# Side-chain swaps in a nanobody against a bacterial kinase

Target, a serine/threonine protein kinase from Pseudomonadota (possibly a single domain): MVSAASHWGDWRDAPGLDPQAHQPVEEAIRHVGRQMAEFGQSPQHYGLIHADLRLTNLLLHRGETRVIDFDDCGMGWYLHDLAAAISFVEHHASAPQWIENWLRGYEQVAHISDRELAIVPAMLIQRRIQLTAWVGSHRETEMARSLGDAWSSDTVRLCQRYLAGAALPVGV

Starting nanobody, numbered sequentially rather than by an antibody scheme: QVQLVESGGGLVQAEGSLRLSCLVSGDSFDFLALGWYRQAPGKQREFVARILYFGHTNYADSVRGRFTISKDNSKKTLYLQMGSLQPEDTAVYYCRLIGFSGYWGQGTQVTVSS

The two are predicted to dock like this:
């Protein structure tokens, strides 16, 4: 995913990423790749997913949440949709609470194994790096501009937290 | 370098109660989930209960309504309150931490006599 399949561009192009900040991101990519290869793609945790299940693709109607924009659907790890759910706001202080609420909701309809829970850190970092590549290739958009220069610096900090072994490499 | 140390096991009569504790020690108190597992003689280790950092819980069907998982983050301690105990609950109970790395405790024996 963060390797040759990064169709959103090169994360190095994101605004605010000095070359000296590249090393933590590069090392995080390698570590994520190893964890995902070990985790594997068995049907118990890999299959059809939305792949872009973020807040802007959710509608609230009469107290019910509805999902839209299935353009990115494809085969992937089920917990990728968790990582997608907090797209662009992984640095937010409430991100750990949002992740736990997502997991609680998901467990009402499907079991989450210990192996799946253990891969959550890697999934979150993988998604954040994909989004960083997207920001780099979409600099002209209002969405990318609205994130500000600190957003990419936060990506580096999240990668550093992941490499240091944080259980949830999110939040401030 | 995280260590998990269970305590509170022992012998108890059927319909009795027991409270297990698990002290988490090491460089940091950092986890996504904490849980209890058990292994009866001749059986595979099985899930009992799990609690997430902010308090969401999940239970195996066999213990739902009888066991309560809880934690005290300030004391770095996980608990399992076991009520209405039956001989089938006899097992070694293990504490587990799920984070960047996974850790297991060494276990504490719970024996429920009829």
């Amino acid at each position: 995913m963060v390797s040759a399949a990064s169709h959103w561009g090169d994360w190095r192009d994101a605004p605010g990423l000095d070359p000296q900040a590249h090393q933590p991101v590069e090392e995080a990519i390698r570590h994520v790749g190893r964890q995902m290869a070990e985790f594997g793609q068995s049907p118990q945790h890999y299959g059809l997913i939305h792949a872009d299940l973020r807040l802007t693709n959710l509608l609230l109607h009469r107290g019910e949440t509805r999902v839209i924009d299935f353009d990115d659907c494809g085969m992937g790890w089920y917990l990728h949709d968790l990582a997608a759910a907090i797209s662009f706001v992984e640095h937010h202080a409430s991100a750990p609470q949002w992740i736990e609420n997502w997991l609680r909701g998901y467990e009402q309809v499907a079991h989450i194994s210990d192996r799946e829970l253990a891969i959550v850190p890697a999934m979150l970092i993988q998604r954040r790096i994909q989004l960083t590549a997207w920001v780099g290739s979409h600099r002209e958009t209002e969405m990318a501009r609205s994130l500000g220069d600190a957003w990419s610096s936060d990506t580096v900090r999240l990668c550093q937290r992941y490499l240091a072994g944080a259980a949830l490499p999110v939040g401030v | 370098q995280v260590q998990l140390v269970e305590s509170g096991g022992g012998l108890v009569q059927a319909e009795g109660s027991l409270r297990l504790s698990c002290l988490v020690s090491g460089d940091s108190f950092d986890f996504l989930a904490l849980g209890w597992y058990r292994q009866a003689p001749g059986k595979q280790r099985e899930f009992v209960a799990r609690i997430l950092y902010f308090g969401h819980t999940n239970y195996a069907d066999s213990v739902r309504g009888r066991f309560t998982i809880s934690k005290d983050n300030s004391k770095k301690t996980l608990y399992l309150q076991m009520g209405s105990l039956q001989p089938e609950d006899t097992a070694v109970y293990y504490c587990r931490l799920i984070g960047f790395s996974g850790y297991w405790g060494q276990g504490t024996q719970v024996t429920v006599s009829s």

All structures and binding outcomes here are computed, and none is measured.

## 1. D30L+L32R+Y53N+G55V

The starting nanobody is the reference. In CDR1, D30 hydrogen-bonds to the backbone of target A167, and L32 rests against target L117, V120 and L168. In CDR2, Y53 and G55 use their backbones to hydrogen-bond to target E100.

Compared with the reference, this mutant is predicted to reduce affinity sharply. It has no reliable pose. Pushing a charged arginine into a hydrophobic patch is a plausible cause, though any of the swaps could contribute.

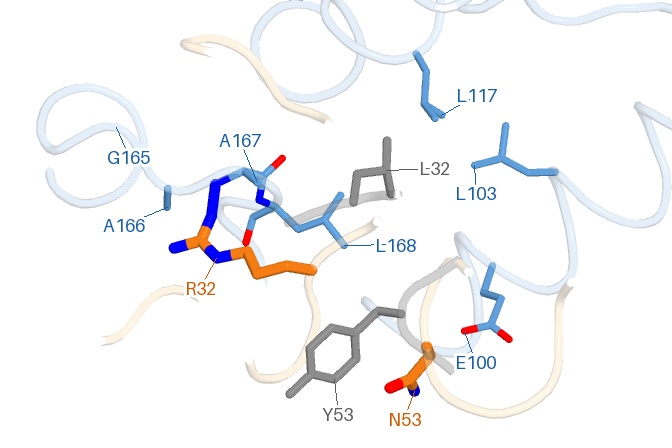
L32R and Y53N near target E100, L117 and L168, with old side chains gray, new ones orange and target residues blue. In every panel, a dashed line is a polar contact in that particular model; the discussion ignores those that don't recur across predictions.

## 2. R50N+Y53H+G55H+F100H

R50, in CDR2, forms salt bridges with target E107 and D114, hydrogen-bonds to the backbone of target I112 and lies against target L117. Y53 and G55 bond to target E100, while the binder's F100, in CDR3, contacts target H31, Y162 and G165.

With these swaps, the binder may well bind far less avidly. No dependable placement emerges. Losing the salt bridges is a likely cost, but it cannot be separated here from the new histidines.

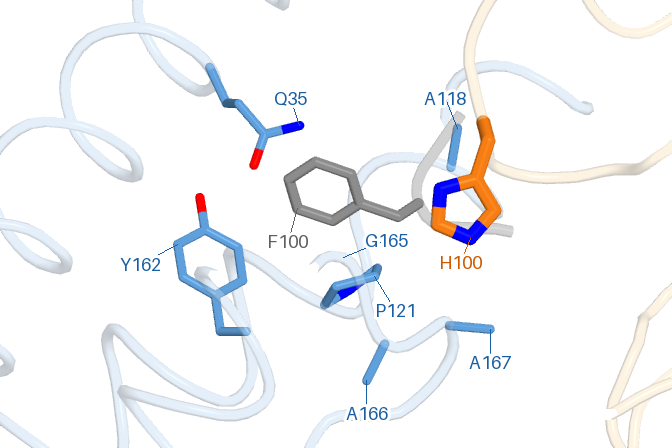
F100H, overlaid on the reference pose, near target P121, Y162 and G165.

## 3. Y53L+N58D

Y53 bonds to target E100 through its backbone, and N58, also in CDR2, only grazes target E107.

The mutant is classified as strongly affinity-reducing in the model. L53 keeps the backbone bond, and the binder even adds contacts with target A166 and Q35. However, D58 puts a negative charge beside target E107. Repulsion is the likeliest explanation, although removing the tyrosine ring may also matter.

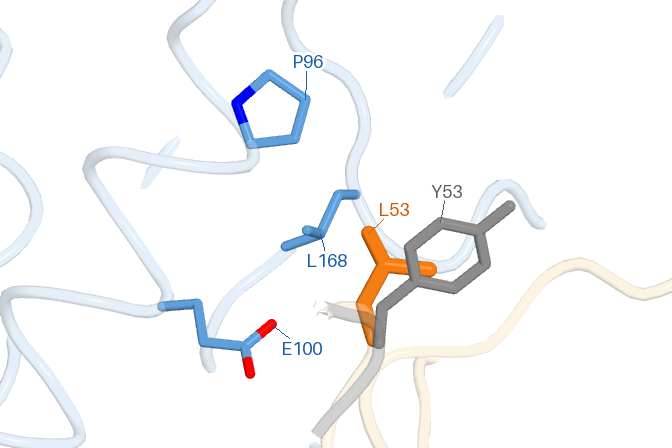
Y53L beside target P96, E100 and L168.

## 4. F31W+R50Y+L52P+F54I

F31, in CDR1, skims target A167, and R50 holds its salt bridges. Further along CDR2, L52 leans on target E100 and L103, and F54 covers target P96, Q97 and E100.

The prediction flags a possible large affinity loss, with no trustworthy pose. Tyrosine cannot supply the charge of R50, and proline may distort the loop whose backbone grips target E100. Neither effect is isolated.

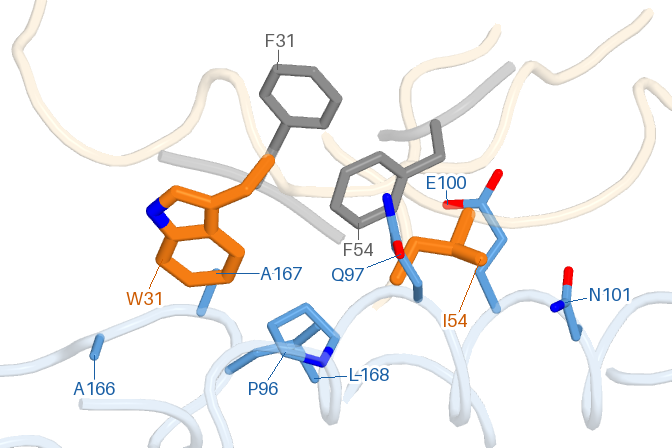
F54I and F31W, overlaid on the reference pose, with target P96, Q97, E100 and A167.

## 5. R50G+R96F

R50 pairs with target E107 and D114. The binder's R96, in CDR3, forms its own salt bridge with target D114.

Checked in silico, this looks like a major downgrade. The model finds no convincing complex. Both positive partners of target D114 are gone, which probably leaves that acid poorly compensated when the binder covers it.

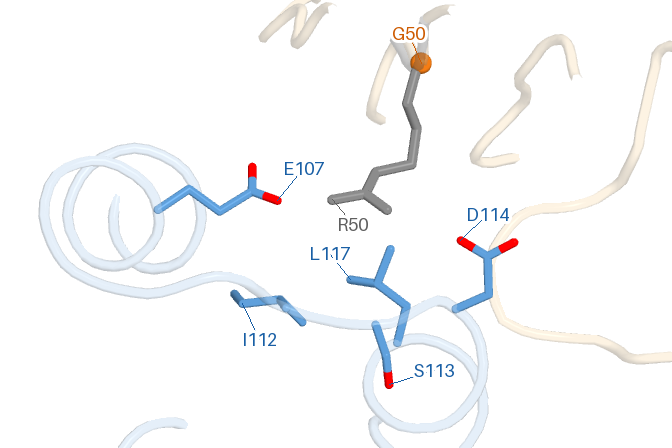
R50G, overlaid on the reference pose, with target E107, I112 and D114.

## 6. R50N

This swap changes only the arginine that spans target E107, I112, D114 and L117.

The modelled interface after R50N is plausibly much less stable, and the pose becomes uncertain. Asparagine can hydrogen-bond, but it is neutral and probably too short to bridge the two acids. This swap alone is enough for a loss like that of mutant 2.

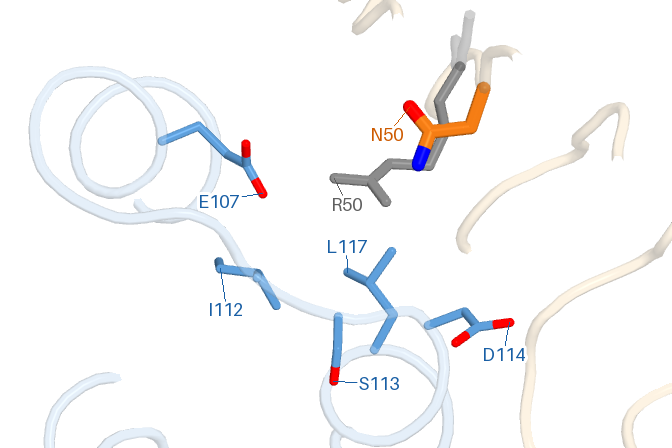
R50N among target E107, I112, D114 and L117.

## 7. A33F+F54Q+G99W+F100N

A33, in CDR1, brushes target L117, and G99, in CDR3, brushes target A118 and A167. F54 covers target P96, Q97 and E100, and F100 meets target H31, Y162 and G165.

Relative to the reference, affinity is predicted to fall steeply. W99 settles against target P121 and A166 to L168, and N100 hydrogen-bonds to target Q35 and A118. F33 gains little, and Q54 loses target P96. The pose shifts, parting D30 from target A167 and L32 from target L117. Bulky rings replacing small residues may displace the binder, so new contacts need not mean a better fit.

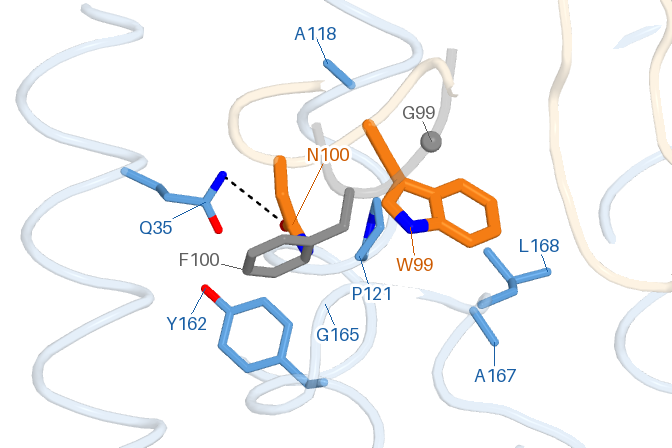
F100N and G99W near target Q35, A118, P121 and L168.

## 8. R50I+L52E

R50 engages target E107 and D114, and neighboring L52 sits against target E100 and L103.

With this pair, the model suggests much less avid binding and gives no firm pose. Isoleucine removes a positive charge while glutamate adds a negative one, a combination that probably suits this acidic surface badly.

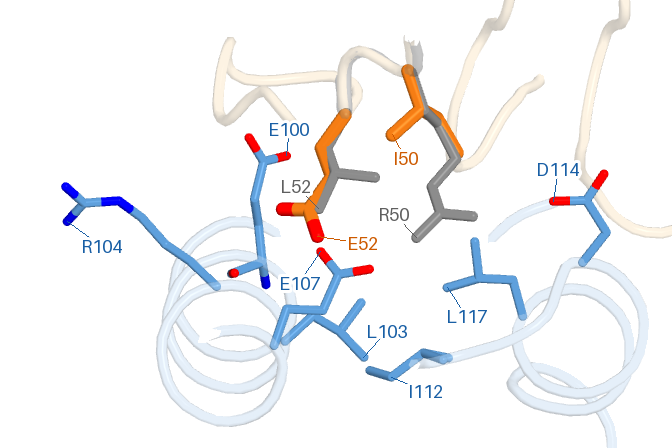
R50I and L52E, overlaid on the reference pose, with target E100, L103, E107 and D114.

## 9. G99S

G99 has no side chain and only marginal contact with target A118 and A167.

The computed classification is affinity-enhancing, and this mutant becomes the reference. S99 itself hardly reaches target A118. Instead, F100 leaves target H31 and moves against target Q35, E38 and I119, while L32 loses target L117 and I98 loses target A118. A small side chain may restrain CDR3 without crowding it, but the contacts do not clearly explain the gain.

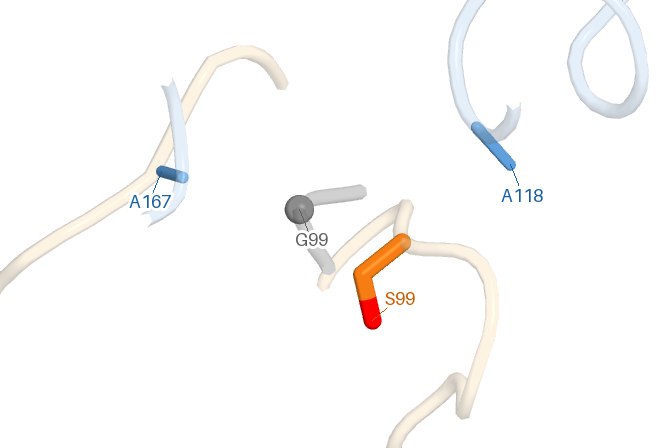
G99S beside target A118 and A167.

## 10. D30E+A33S+I98L+F100L

In the new reference, D30 bonds to the backbone of target A167, and A33 is just within reach of target L117. In CDR3, I98 touches target D114, and F100 meets target Q35, E38 and I119.

These swaps are flagged for a possible severe drop in predicted affinity. Each is chemically mild, yet together they leave no credible pose. Small changes in length and shape may add up, though no single culprit can be identified.

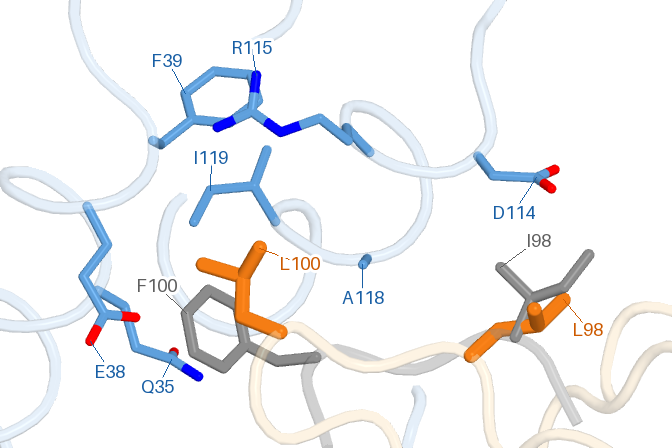
F100L and I98L near target Q35, E38, D114 and I119.

## 11. R50M

R50 still pairs with target E107 and D114 and runs alongside target L117.

In silico, R50M looks like a substantial downgrade, and the binder cannot be placed reliably. Methionine is long and flexible enough to mimic the nonpolar stem of arginine, but it lacks the charged, hydrogen-bonding tip. Taken with R50N, this suggests that neither length nor polarity alone is sufficient.

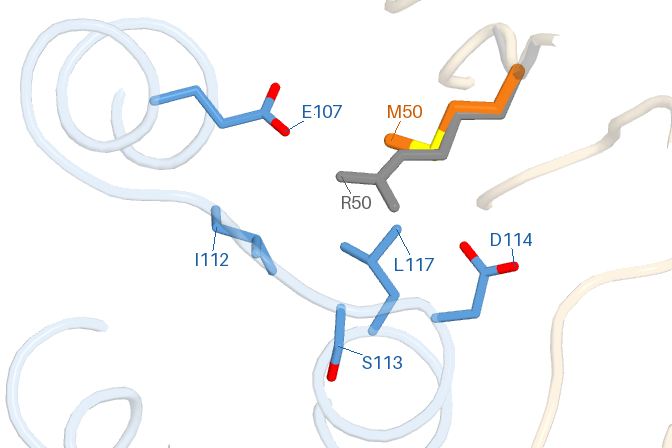
R50M, overlaid on the reference pose, with target E107, D114 and L117.

## 12. L32I+F100Q

L32 now contacts target V120 and L168, and F100 lies against target Q35, E38 and I119.

The computed interface is plausibly more stable, and both swaps enter the reference. I32 nestles against target L117, P121, A167 and L168. Q100 lies along target P121, Y162 and G165 and hydrogen-bonds to the backbones of target Y162 and A166. I98 also regains target L117 and A118.

Isoleucine keeps the hydrophobic character that its patch appears to need. Glutamine's amide can satisfy exposed backbone groups where a target helix gives way to a loop, which phenylalanine cannot do. The two swaps share the credit.

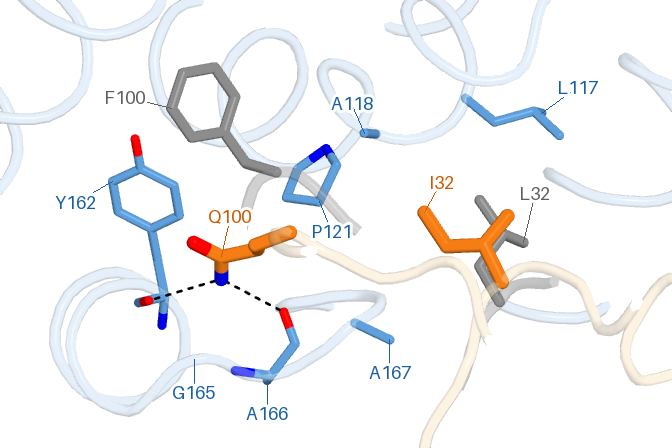
F100Q and L32I with target L117, P121, Y162, A166 and A167.

## 13. F54L+G55V+H56S+G102L

F54, G55 and H56 all hydrogen-bond to target E100 through their backbones. F54 also covers target P96 and Q97, while H56 touches target R104 and bonds to target E107. G102, in CDR3, has no lasting target contact.

Compared with the reference, this mutant is predicted to enhance affinity, and all four swaps carry forward. The backbone bonds survive. L54 gives up target P96, which Y53 now contacts and hydrogen-bonds to. S56 trades the bond to target E107 for another to target E100, and L102 reaches target D114, R115 and A118. I32 loses target L168.

A hydroxyl that suits the glutamate and a leucine that covers more of a helix are both plausible contributors, but neither is tested alone. G55V also appears in mutant 1, so valine can evidently be accommodated in at least one setting.

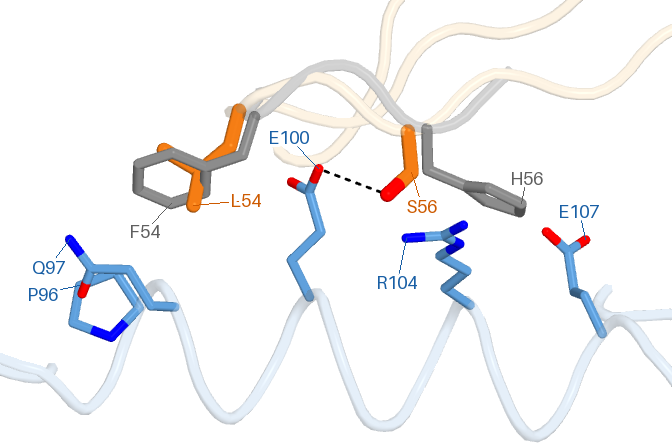
H56S and F54L along target P96, Q97, E100, R104 and E107.

## 14. A33H

A33 sits at the edge of contact with target L117.

With A33H, the binder may well bind less avidly in the model, and the swap is dropped. H33 presses on target L117, but I32 loses that contact and D30 lets go of target A167. New contacts from F31 and Y53 apparently do not compensate. The ring seems to unseat CDR1, echoing the losses in mutant 7, which carries A33F.

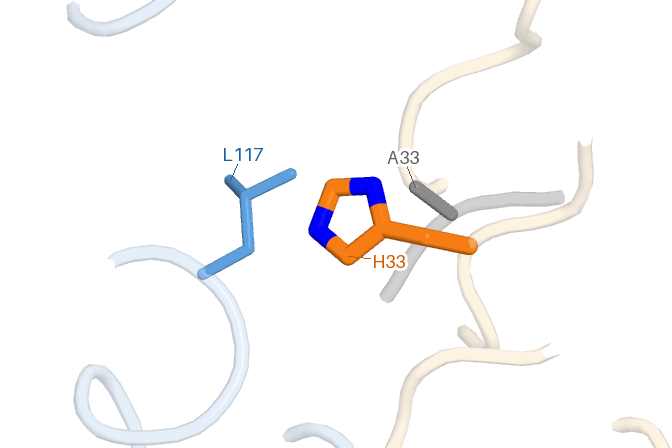
A33H beside target L117.

## 15. A33D

The reference retains A33, with its faint contact to target L117.

The modelled classification is strongly affinity-reducing, and no well-defined pose remains. Aspartate is smaller than histidine, so bulk is unlikely to be the whole problem at this position. Burying a negative charge beside a leucine, on an already acidic surface, is probably costly.

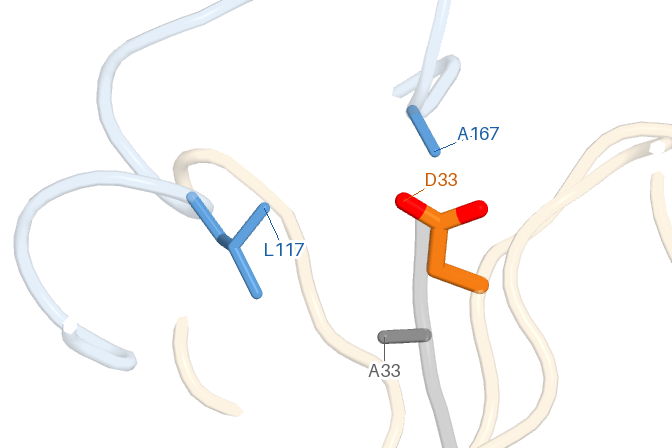
A33D near target L117 and A167.

## The best design and what the target wants

Mutant 13 is the best overall, carrying L32I+F54L+G55V+H56S+G99S+F100Q+G102L. It has a confidently modelled interface and is predicted to bind far better than the starting nanobody.

Final sequence: QVQLVESGGGLVQAEGSLRLSCLVSGDSFDFIALGWYRQAPGKQREFVARILYLVSTNYADSVRGRFTISKDNSKKTLYLQMGSLQPEDTAVYYCRLISQSLYWGQGTQVTVSS

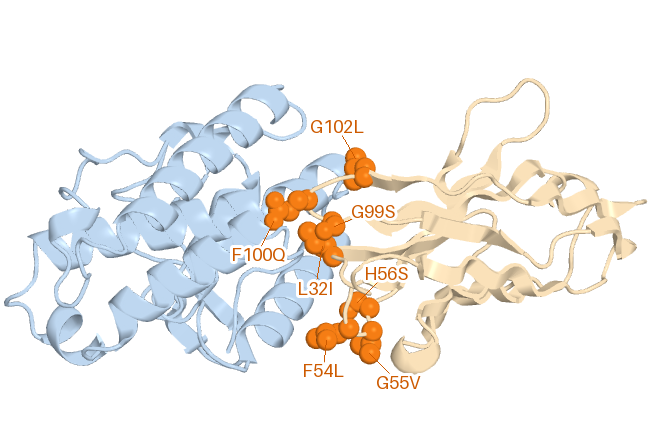
The final complex, with the target pale blue, the binder pale orange and side chains that differ from the start as orange spheres.

Above all, the predictions favor arginine at binder position 50, bridging target E107 and D114. Every mutant lacking it fares far worse. Binder R96 and framework Y37 also hold target D114, though neither is tested alone.

Along the target helix bearing E100, the predictions favor a CDR2 that keeps its backbone hydrogen bonds from positions 53 to 56. The best design pairs these with tyrosine at 53, aliphatic residues at 52, 54 and 55, and serine at 56.

Around target L117, A118 and P121, the favored binder side chains are aliphatic: I32, I98 and L102. Beside them, the models prefer alanine at 33 and serine at 99. Binder D30 and Q100 supply polar groups for the target backbone at Y162, A166 and A167.

The predictions argue against bulk or negative charge at binder position 33. On weaker evidence from combined swaps, they also disfavor acids at 52 or 58, arginine at 32, proline at 52 and a large ring at 99.